Minibinder variants against the energy transducer TonB from Sphingobacterium

Target sequence: MNEVFPEPPYGTNGFKNWVVKNYKIPMEARKAKVNGKLIITFTVGADGKLSNFQIAKDIGYQTGETLISLVRKSSPWKPGYQNGSAVKCGYTFPLSFSNGEIKLDNDTKRQR

Starting binder: EEEVEVTFPGGVRIRFGRRRERLIRRVYRRLEREQPGPSRADVVRALLRVAEEQDVDFAFAWREPDQ

The two are predicted to dock like this:
Amino acid sequence: MNEVFPEPPYGTNGFKNWVVKNYKIPMEARKAKVNGKLIITFTVGADGKLSNFQIAKDIGYQTGETLISLVRKSSPWKPGYQNGSAVKCGYTFPLSFSNGEIKLDNDTKRQR
Amino acid sequence: EEEVEVTFPGGVRIRFGRRRERLIRRVYRRLEREQPGPSRADVVRALLRVAEEQDVDFAFAWREPDQ
């Protein structure tokens, strides 16, 4: 049996949609028309509880703190497993902004 | 999207979406040449840096050491 990685509620795609639907862009970020990639990391414990949130790539305007607060509400996740035992895993979650708005589909290369 | 797992030099295992496989392989080869035996933090940092440079979003997961 292979390793099983942690899985958010609603699966990976559903979780992305849930975040986009529920993320309330801070007013200052919207006014500043912020651009860039916000990335947070956190730990999914063996019990599925989320902890150890960090802002790996910050774009300011409390956008990272807001994302952490939202993702924390999605706890618990399905934990990862190794050889049938639940194990602690790290996870990254990116959220990209363009002109103060969330970019909804950033899976393809951008025009340079 | 189908998810894929790659074991990096140093034994760090990363799970990611298949459409990012080319990017992940690039990072793997760079680390293999330039930084044999990278730590978990080194691998994660390298992945995040390349994602930023290529302006792509992807989520990925890794095994945390118990020790």

Every structure and outcome here reflects a computational prediction of the interface, and none was measured in a lab.

Round 1 combined R15P and A61G in the binder's second and third strands. Both old residues lay against target F5, and A61 also met target Y91. Of the two designs, the starting binder was predicted to bind better, and it remained the incumbent. The variant could not be placed on the target with confidence. Proline removes a backbone hydrogen-bond donor and glycine adds flexibility, so either could have unsettled its strand, but their effects were not separated.

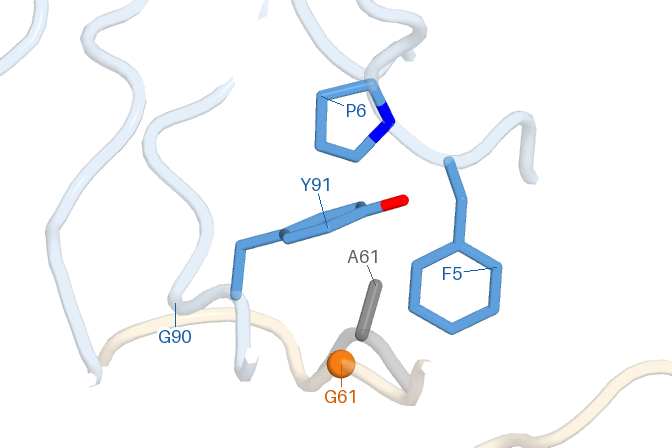
A61G beside target F5, P6, G90 and Y91, with the old side chain in gray, the new one in orange and target residues in blue. Each close-up shows one of several predicted models, with close polar atoms joined by dashes; the text counts only contacts that most of the models share.

Round 2 tried E64K in the binder's final loop, where the glutamate shared a backbone hydrogen bond with target K88 and rested against K88, C89 and G90. In silico, this looked like a wash. The lysine only grazed target Q82. Binder W62 lost its packing with target T41 and Y91, while binder A61 and R63 reached target P6 and F5, respectively, perhaps offsetting the losses.

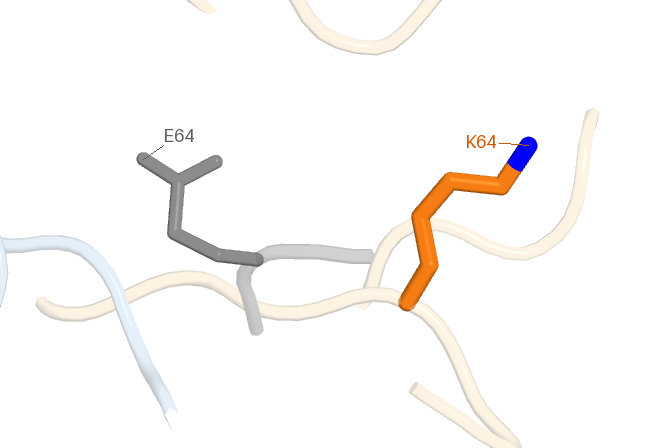
E64K, with the old binder laid onto the new pose and no target residue near enough to draw.

Round 3 made E64R, replacing the same glutamate alongside target K88 to G90. The computed verdict was inconsequential, and E64 stayed. The arginine found no lasting partner, and binder R63 left target V87, although binder R20 gained a salt bridge to target D105. The contacts of E64 appeared dispensable.

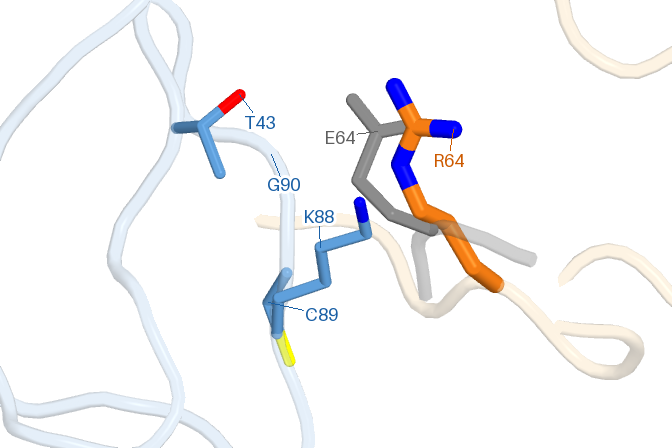
E64R with target T43, K88, C89 and G90.

Round 4 paired E5V in the first strand with L48I in the second helix. Binder E5 had touched target F5 while sitting near the like charge of target E3, and binder L48 had leaned on target I39. The variant was expected to bind more avidly than the incumbent and took its place. V5 kept the F5 contact, while I48 lightly brushed target I39, T41 and A56. Relief of charge repulsion by a strand-favoring valine was a plausible reason, though neither replacement was tested alone.

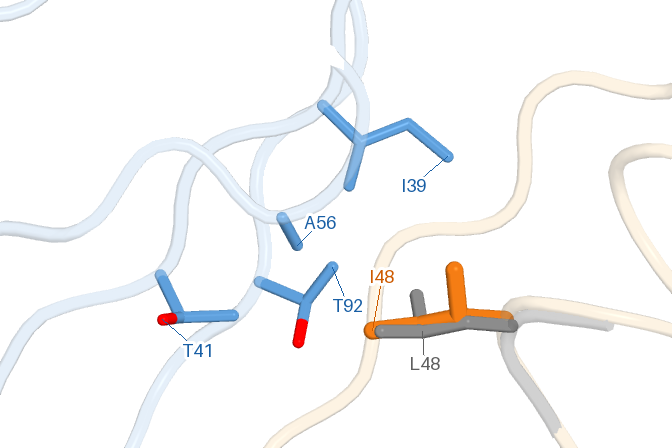
L48I with target I39, T41, A56 and T92.

Round 5 shortened an acidic side chain in the binder's first strand with E3D. The glutamate had been close to the negative charge of target E7. Neither variant nor incumbent emerged as the better predicted binder, so the glutamate was kept. The aspartate remained near E7, presumably leaving any repulsion much as it was.

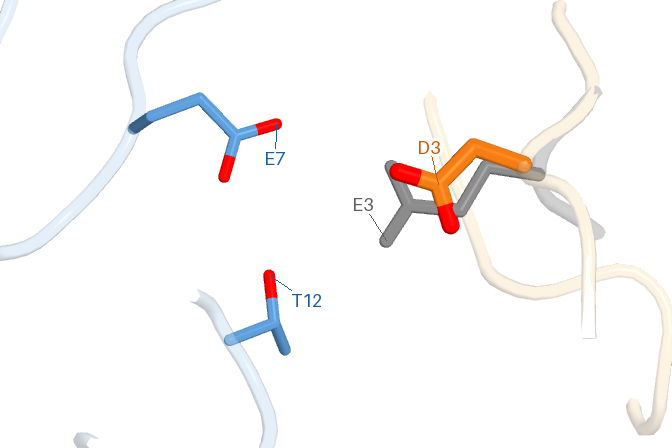
Binder E3D with target E7 and T12.

Round 6 brought together R20E in the first helix and V56M in the loop after the second helix. R20 had formed a salt bridge with target D107, and V56 had just reached target K37. Checked in silico, the pair looked like a downgrade and was dropped. E20 had no stable contact, while the M56 backbone hydrogen-bonded to K37. Turning an attraction to D107 into a possible repulsion may have been the cost, but the methionine could also have contributed.

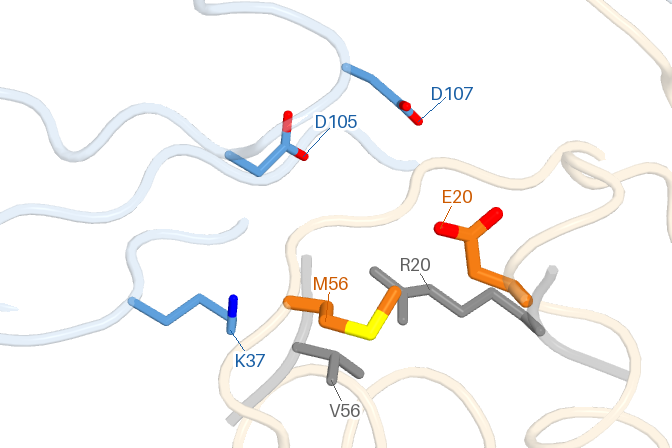
V56M and R20E with target K37, D105 and D107.

Round 7 tested R15M in the second strand. In the incumbent, this arginine lay against target F5, hydrogen-bonded to the backbone of target P6 and formed a salt bridge with target E7. The prediction rated the replacement inconsequential, and R15 stayed. Methionine retained only the F5 packing, which suggested that a long, flexible side chain against that ring could serve without the polar contacts.

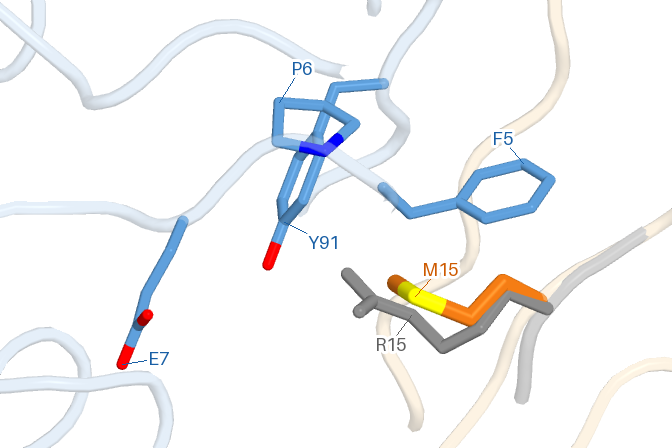
R15M with target F5, P6, E7 and Y91.

Round 8 placed I48R in the second helix, where isoleucine made glancing contact with target I39, T41 and A56. This binder was expected to bind less avidly than the incumbent and was set aside. The arginine did pack against I39, and binder A61 gained contact with target F5. A charged group probably suited this largely nonpolar patch poorly, especially with target K57 nearby.

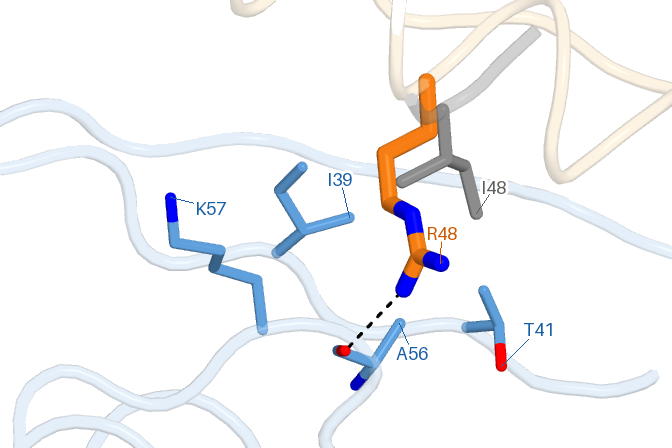
I48R with target I39, T41, A56 and K57.

Round 9 made F58M in the loop leading into the third strand. The phenylalanine had only skimmed target T92, P94 and D107. Of the two designs, the variant was by far the better predicted binder, and it became the incumbent. Methionine likewise just grazed T92 and P94, so the contacts did not explain the size of the gain. A flexible side chain may have let the loop settle more easily than a rigid ring did.

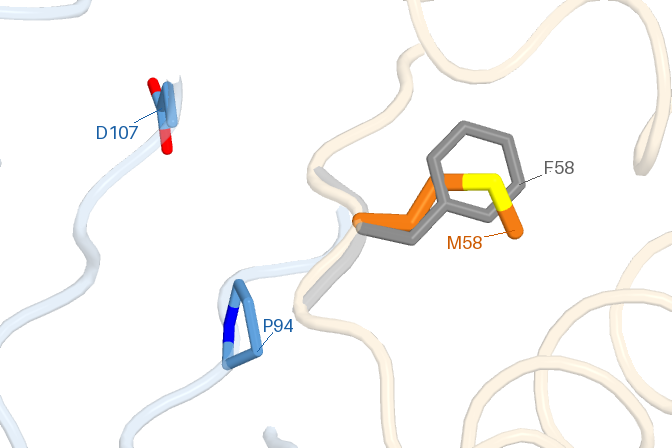
F58M with target P94 and D107.

Round 10 tried V56W in the same loop, where the valine's backbone now hydrogen-bonded to target K37. In silico, this looked like a large downgrade, and V56 was retained. Tryptophan preserved that bond, but binder R19 lost its salt bridge to target D105. Some like-charge pairings also disappeared, so the contact changes were mixed. The bulky ring may have shifted how the binder sat while adding no useful contact of its own.

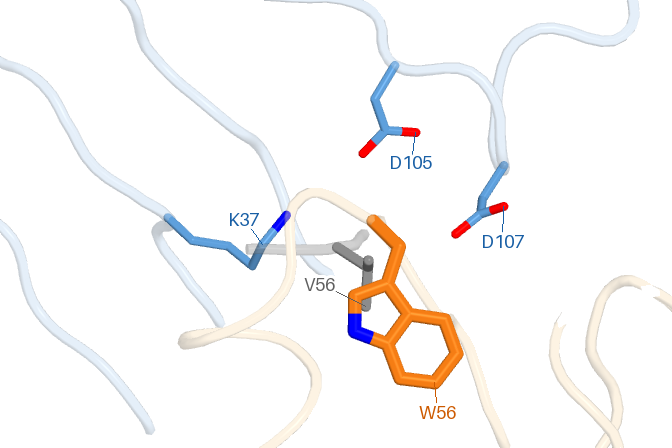
V56W with target K37, D105 and D107.

Round 11 combined R15A in the second strand with F60R in the third. R15 had engaged target F5, P6 and E7, while F60 lay against target T92 and paired with it backbone to backbone. The computed verdict was strongly detrimental, and the incumbent stood. No reliable binding arrangement emerged, leaving no new contacts to interpret. Lost packing at F5, a charge beside T92, or both could have been responsible.

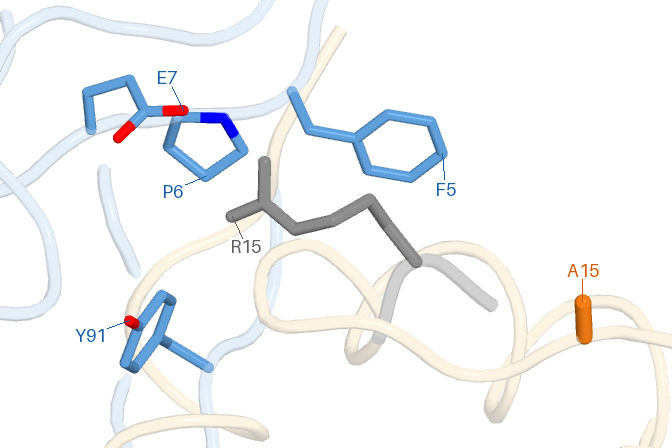
R15A with target F5, P6, E7 and Y91, the variant laid onto the earlier design's pose.

Round 12 reversed a charge in the third strand with R63E. The arginine had hydrogen-bonded to target Q82 and rested against both Q82 and V87. The variant was expected to bind far less avidly than the incumbent and was not kept. Glutamate held only the V87 contact. Binder R15 and R19 lost their respective salt bridges to target E7 and D107, although binder D57 gained one to target K16. Losing Q82 and bringing an acid near target E3 may have disturbed the wider interface.

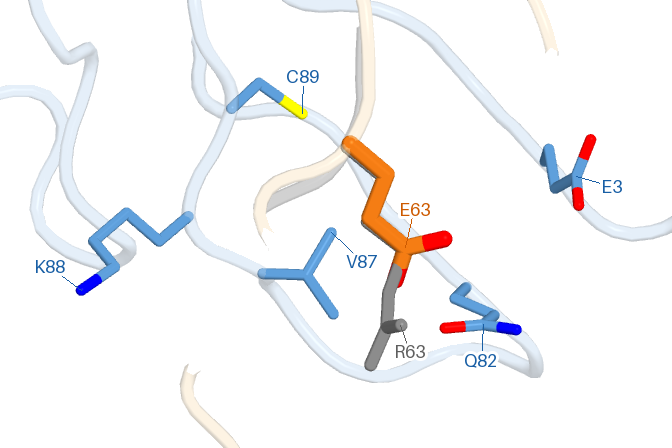
R63E with target E3, Q82, V87, K88 and C89.

Round 13 tested E64M in the final loop, where glutamate touched target K88 and C89 and shared a backbone hydrogen bond with K88. Neither design was predicted to be the better binder, so E64 remained. Methionine reproduced those contacts, though binder R19 lost its salt bridge to target D105. Together with the lysine and arginine variants, this suggested that charge mattered little at position 64.

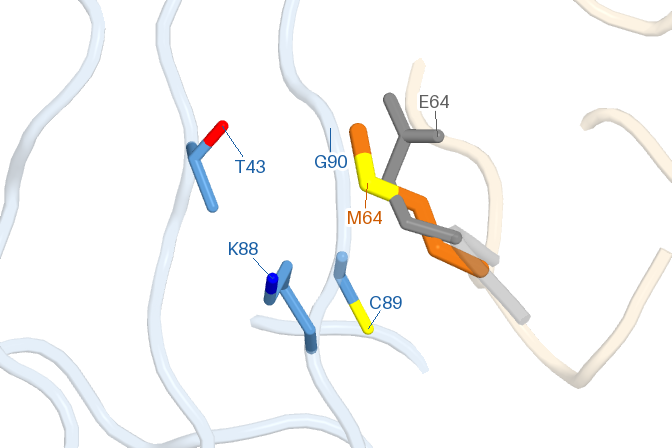
E64M with target T43, K88, C89 and G90.

Round 14 made R19K in the first helix. The arginine had formed salt bridges with target D105 and D107 and packed against the latter, while lying near the positive charge of target K16. The in silico comparison looked like a wash, and R19 stayed. Lysine made only faint contact with D107. Either those salt bridges were worth little, or relief from K16 balanced their loss.

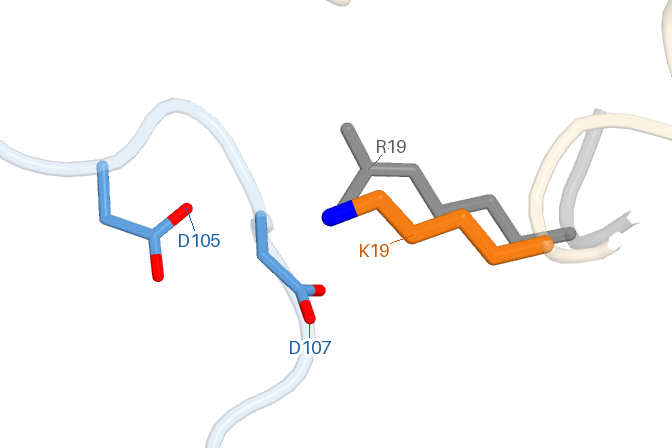
R19K with target D105 and D107.

Round 15 introduced R40A in the second helix, at a position with no persistent target contact. The predicted effect was beneficial, and the variant became the incumbent. Alanine did not engage the target either. Binder W62 gained packing with target T92, binder R63 exchanged target V87 for C89, and binder E64 let go of target K88. These shifts did not clearly explain the gain, which may have come indirectly from alanine's preference for helices.

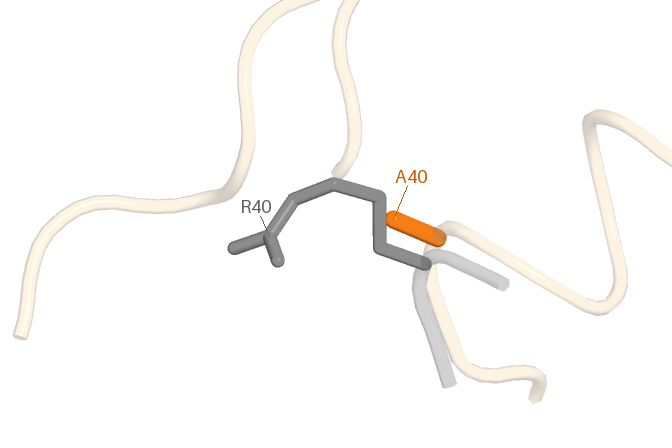
R40A, with no target residue near enough to draw.

Round 16 tried F60I in the third strand, where phenylalanine both packed against target T92 and hydrogen-bonded to its backbone. The variant was expected to bind far less avidly than the incumbent, so F60 was kept. Isoleucine maintained the backbone pairing but lost the packing. Binder A61 and W62 also parted from target P6 and T41, respectively, and binder R20 lost its salt bridge to target D105. The aromatic ring seemed to seat this strand in a way that a smaller, branched side chain could not.

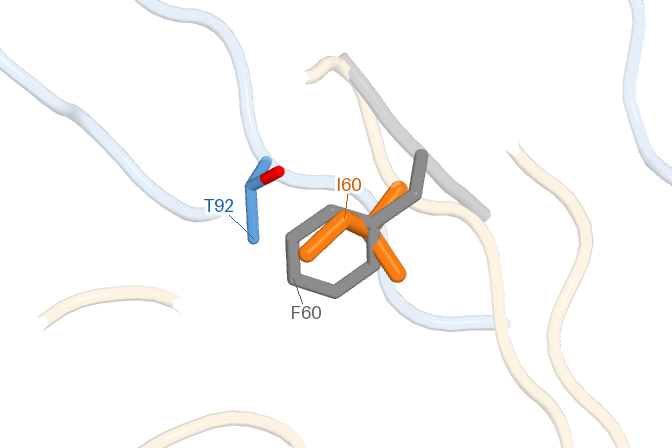
F60I with target T92.

Round 17 placed R15Y in the second strand, replacing the arginine that contacted target F5, P6 and E7. Of the two designs, the incumbent was the better predicted binder and was retained. Tyrosine lay against target E3 and F5 and hydrogen-bonded to that glutamate, giving up P6 and E7. Binder V5 lost contact with F5, while the binder's own E3 moved from target T12 to F5. Since methionine had shed the same polar contacts without penalty, the likelier cause was a rigid ring rearranging the packing around F5.

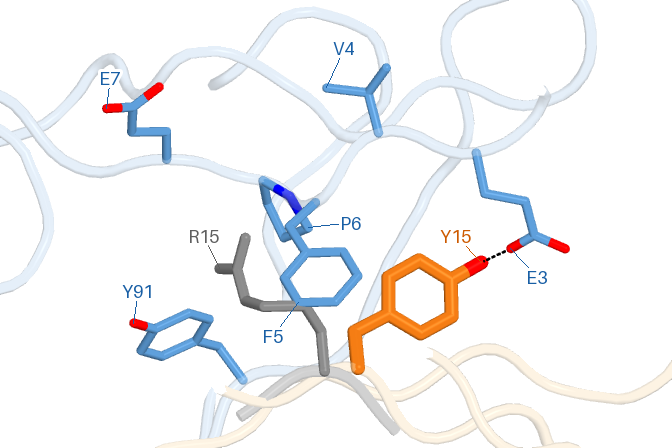
R15Y with target E3, F5, P6, E7 and Y91.

The best design overall carried E5V, R40A, L48I and F58M. Its interface was modelled with confidence, and it was predicted to bind far better than the starting binder.

Final binder: EEEVVVTFPGGVRIRFGRRRERLIRRVYRRLEREQPGPSAADVVRALIRVAEEQDVDMAFAWREPDQ

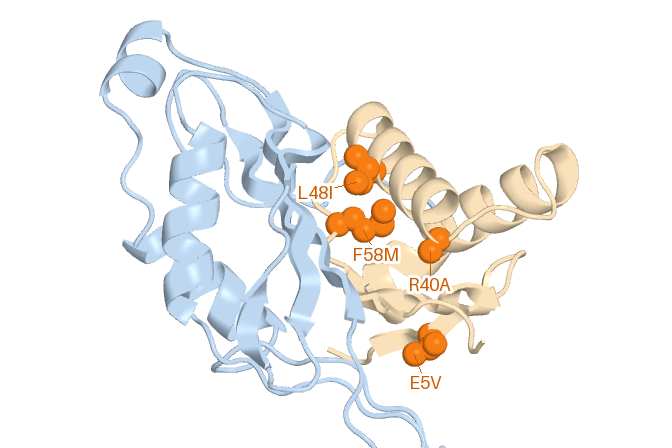
The whole final complex, with the target in pale blue, the binder in pale orange and side chains that differ from the start as orange spheres.

Against this target, the predictions favored a binder whose third strand paired with the target backbone, F60 with target T92 and W62 with target G90. They preferred phenylalanine to isoleucine at binder position 60, and arginine to glutamate at 63, near target Q82 and E3. Binder A61 lay against target P6 and Y91. Target F5 was covered by valine at position 5 and a long, flexible side chain at 15, where arginine and methionine served equally well. Target I39 was better matched by nonpolar isoleucine than by arginine at 48.

Around this core, the favored design offered complementary charges: binder R13 for target E3, binder R19 and R20 for the target's D105 and D107 patch, binder E52 for target K57, and binder D55 and D57 for target K37. Most of these were not tested individually. Methionine at 58 and alanine at 40 were preferred despite little or no direct contact, while position 64 tolerated every replacement tried, and 3 and 19 accepted conservative ones.

The predictions argued against large aromatic rings at binder positions 15 and 56, a positive charge at 48, an acid at 63 and loss of the ring at 60. Proline or alanine at 15, glycine at 61, methionine at 56 and an acid at 20 were also suspect, though each appeared only alongside another replacement.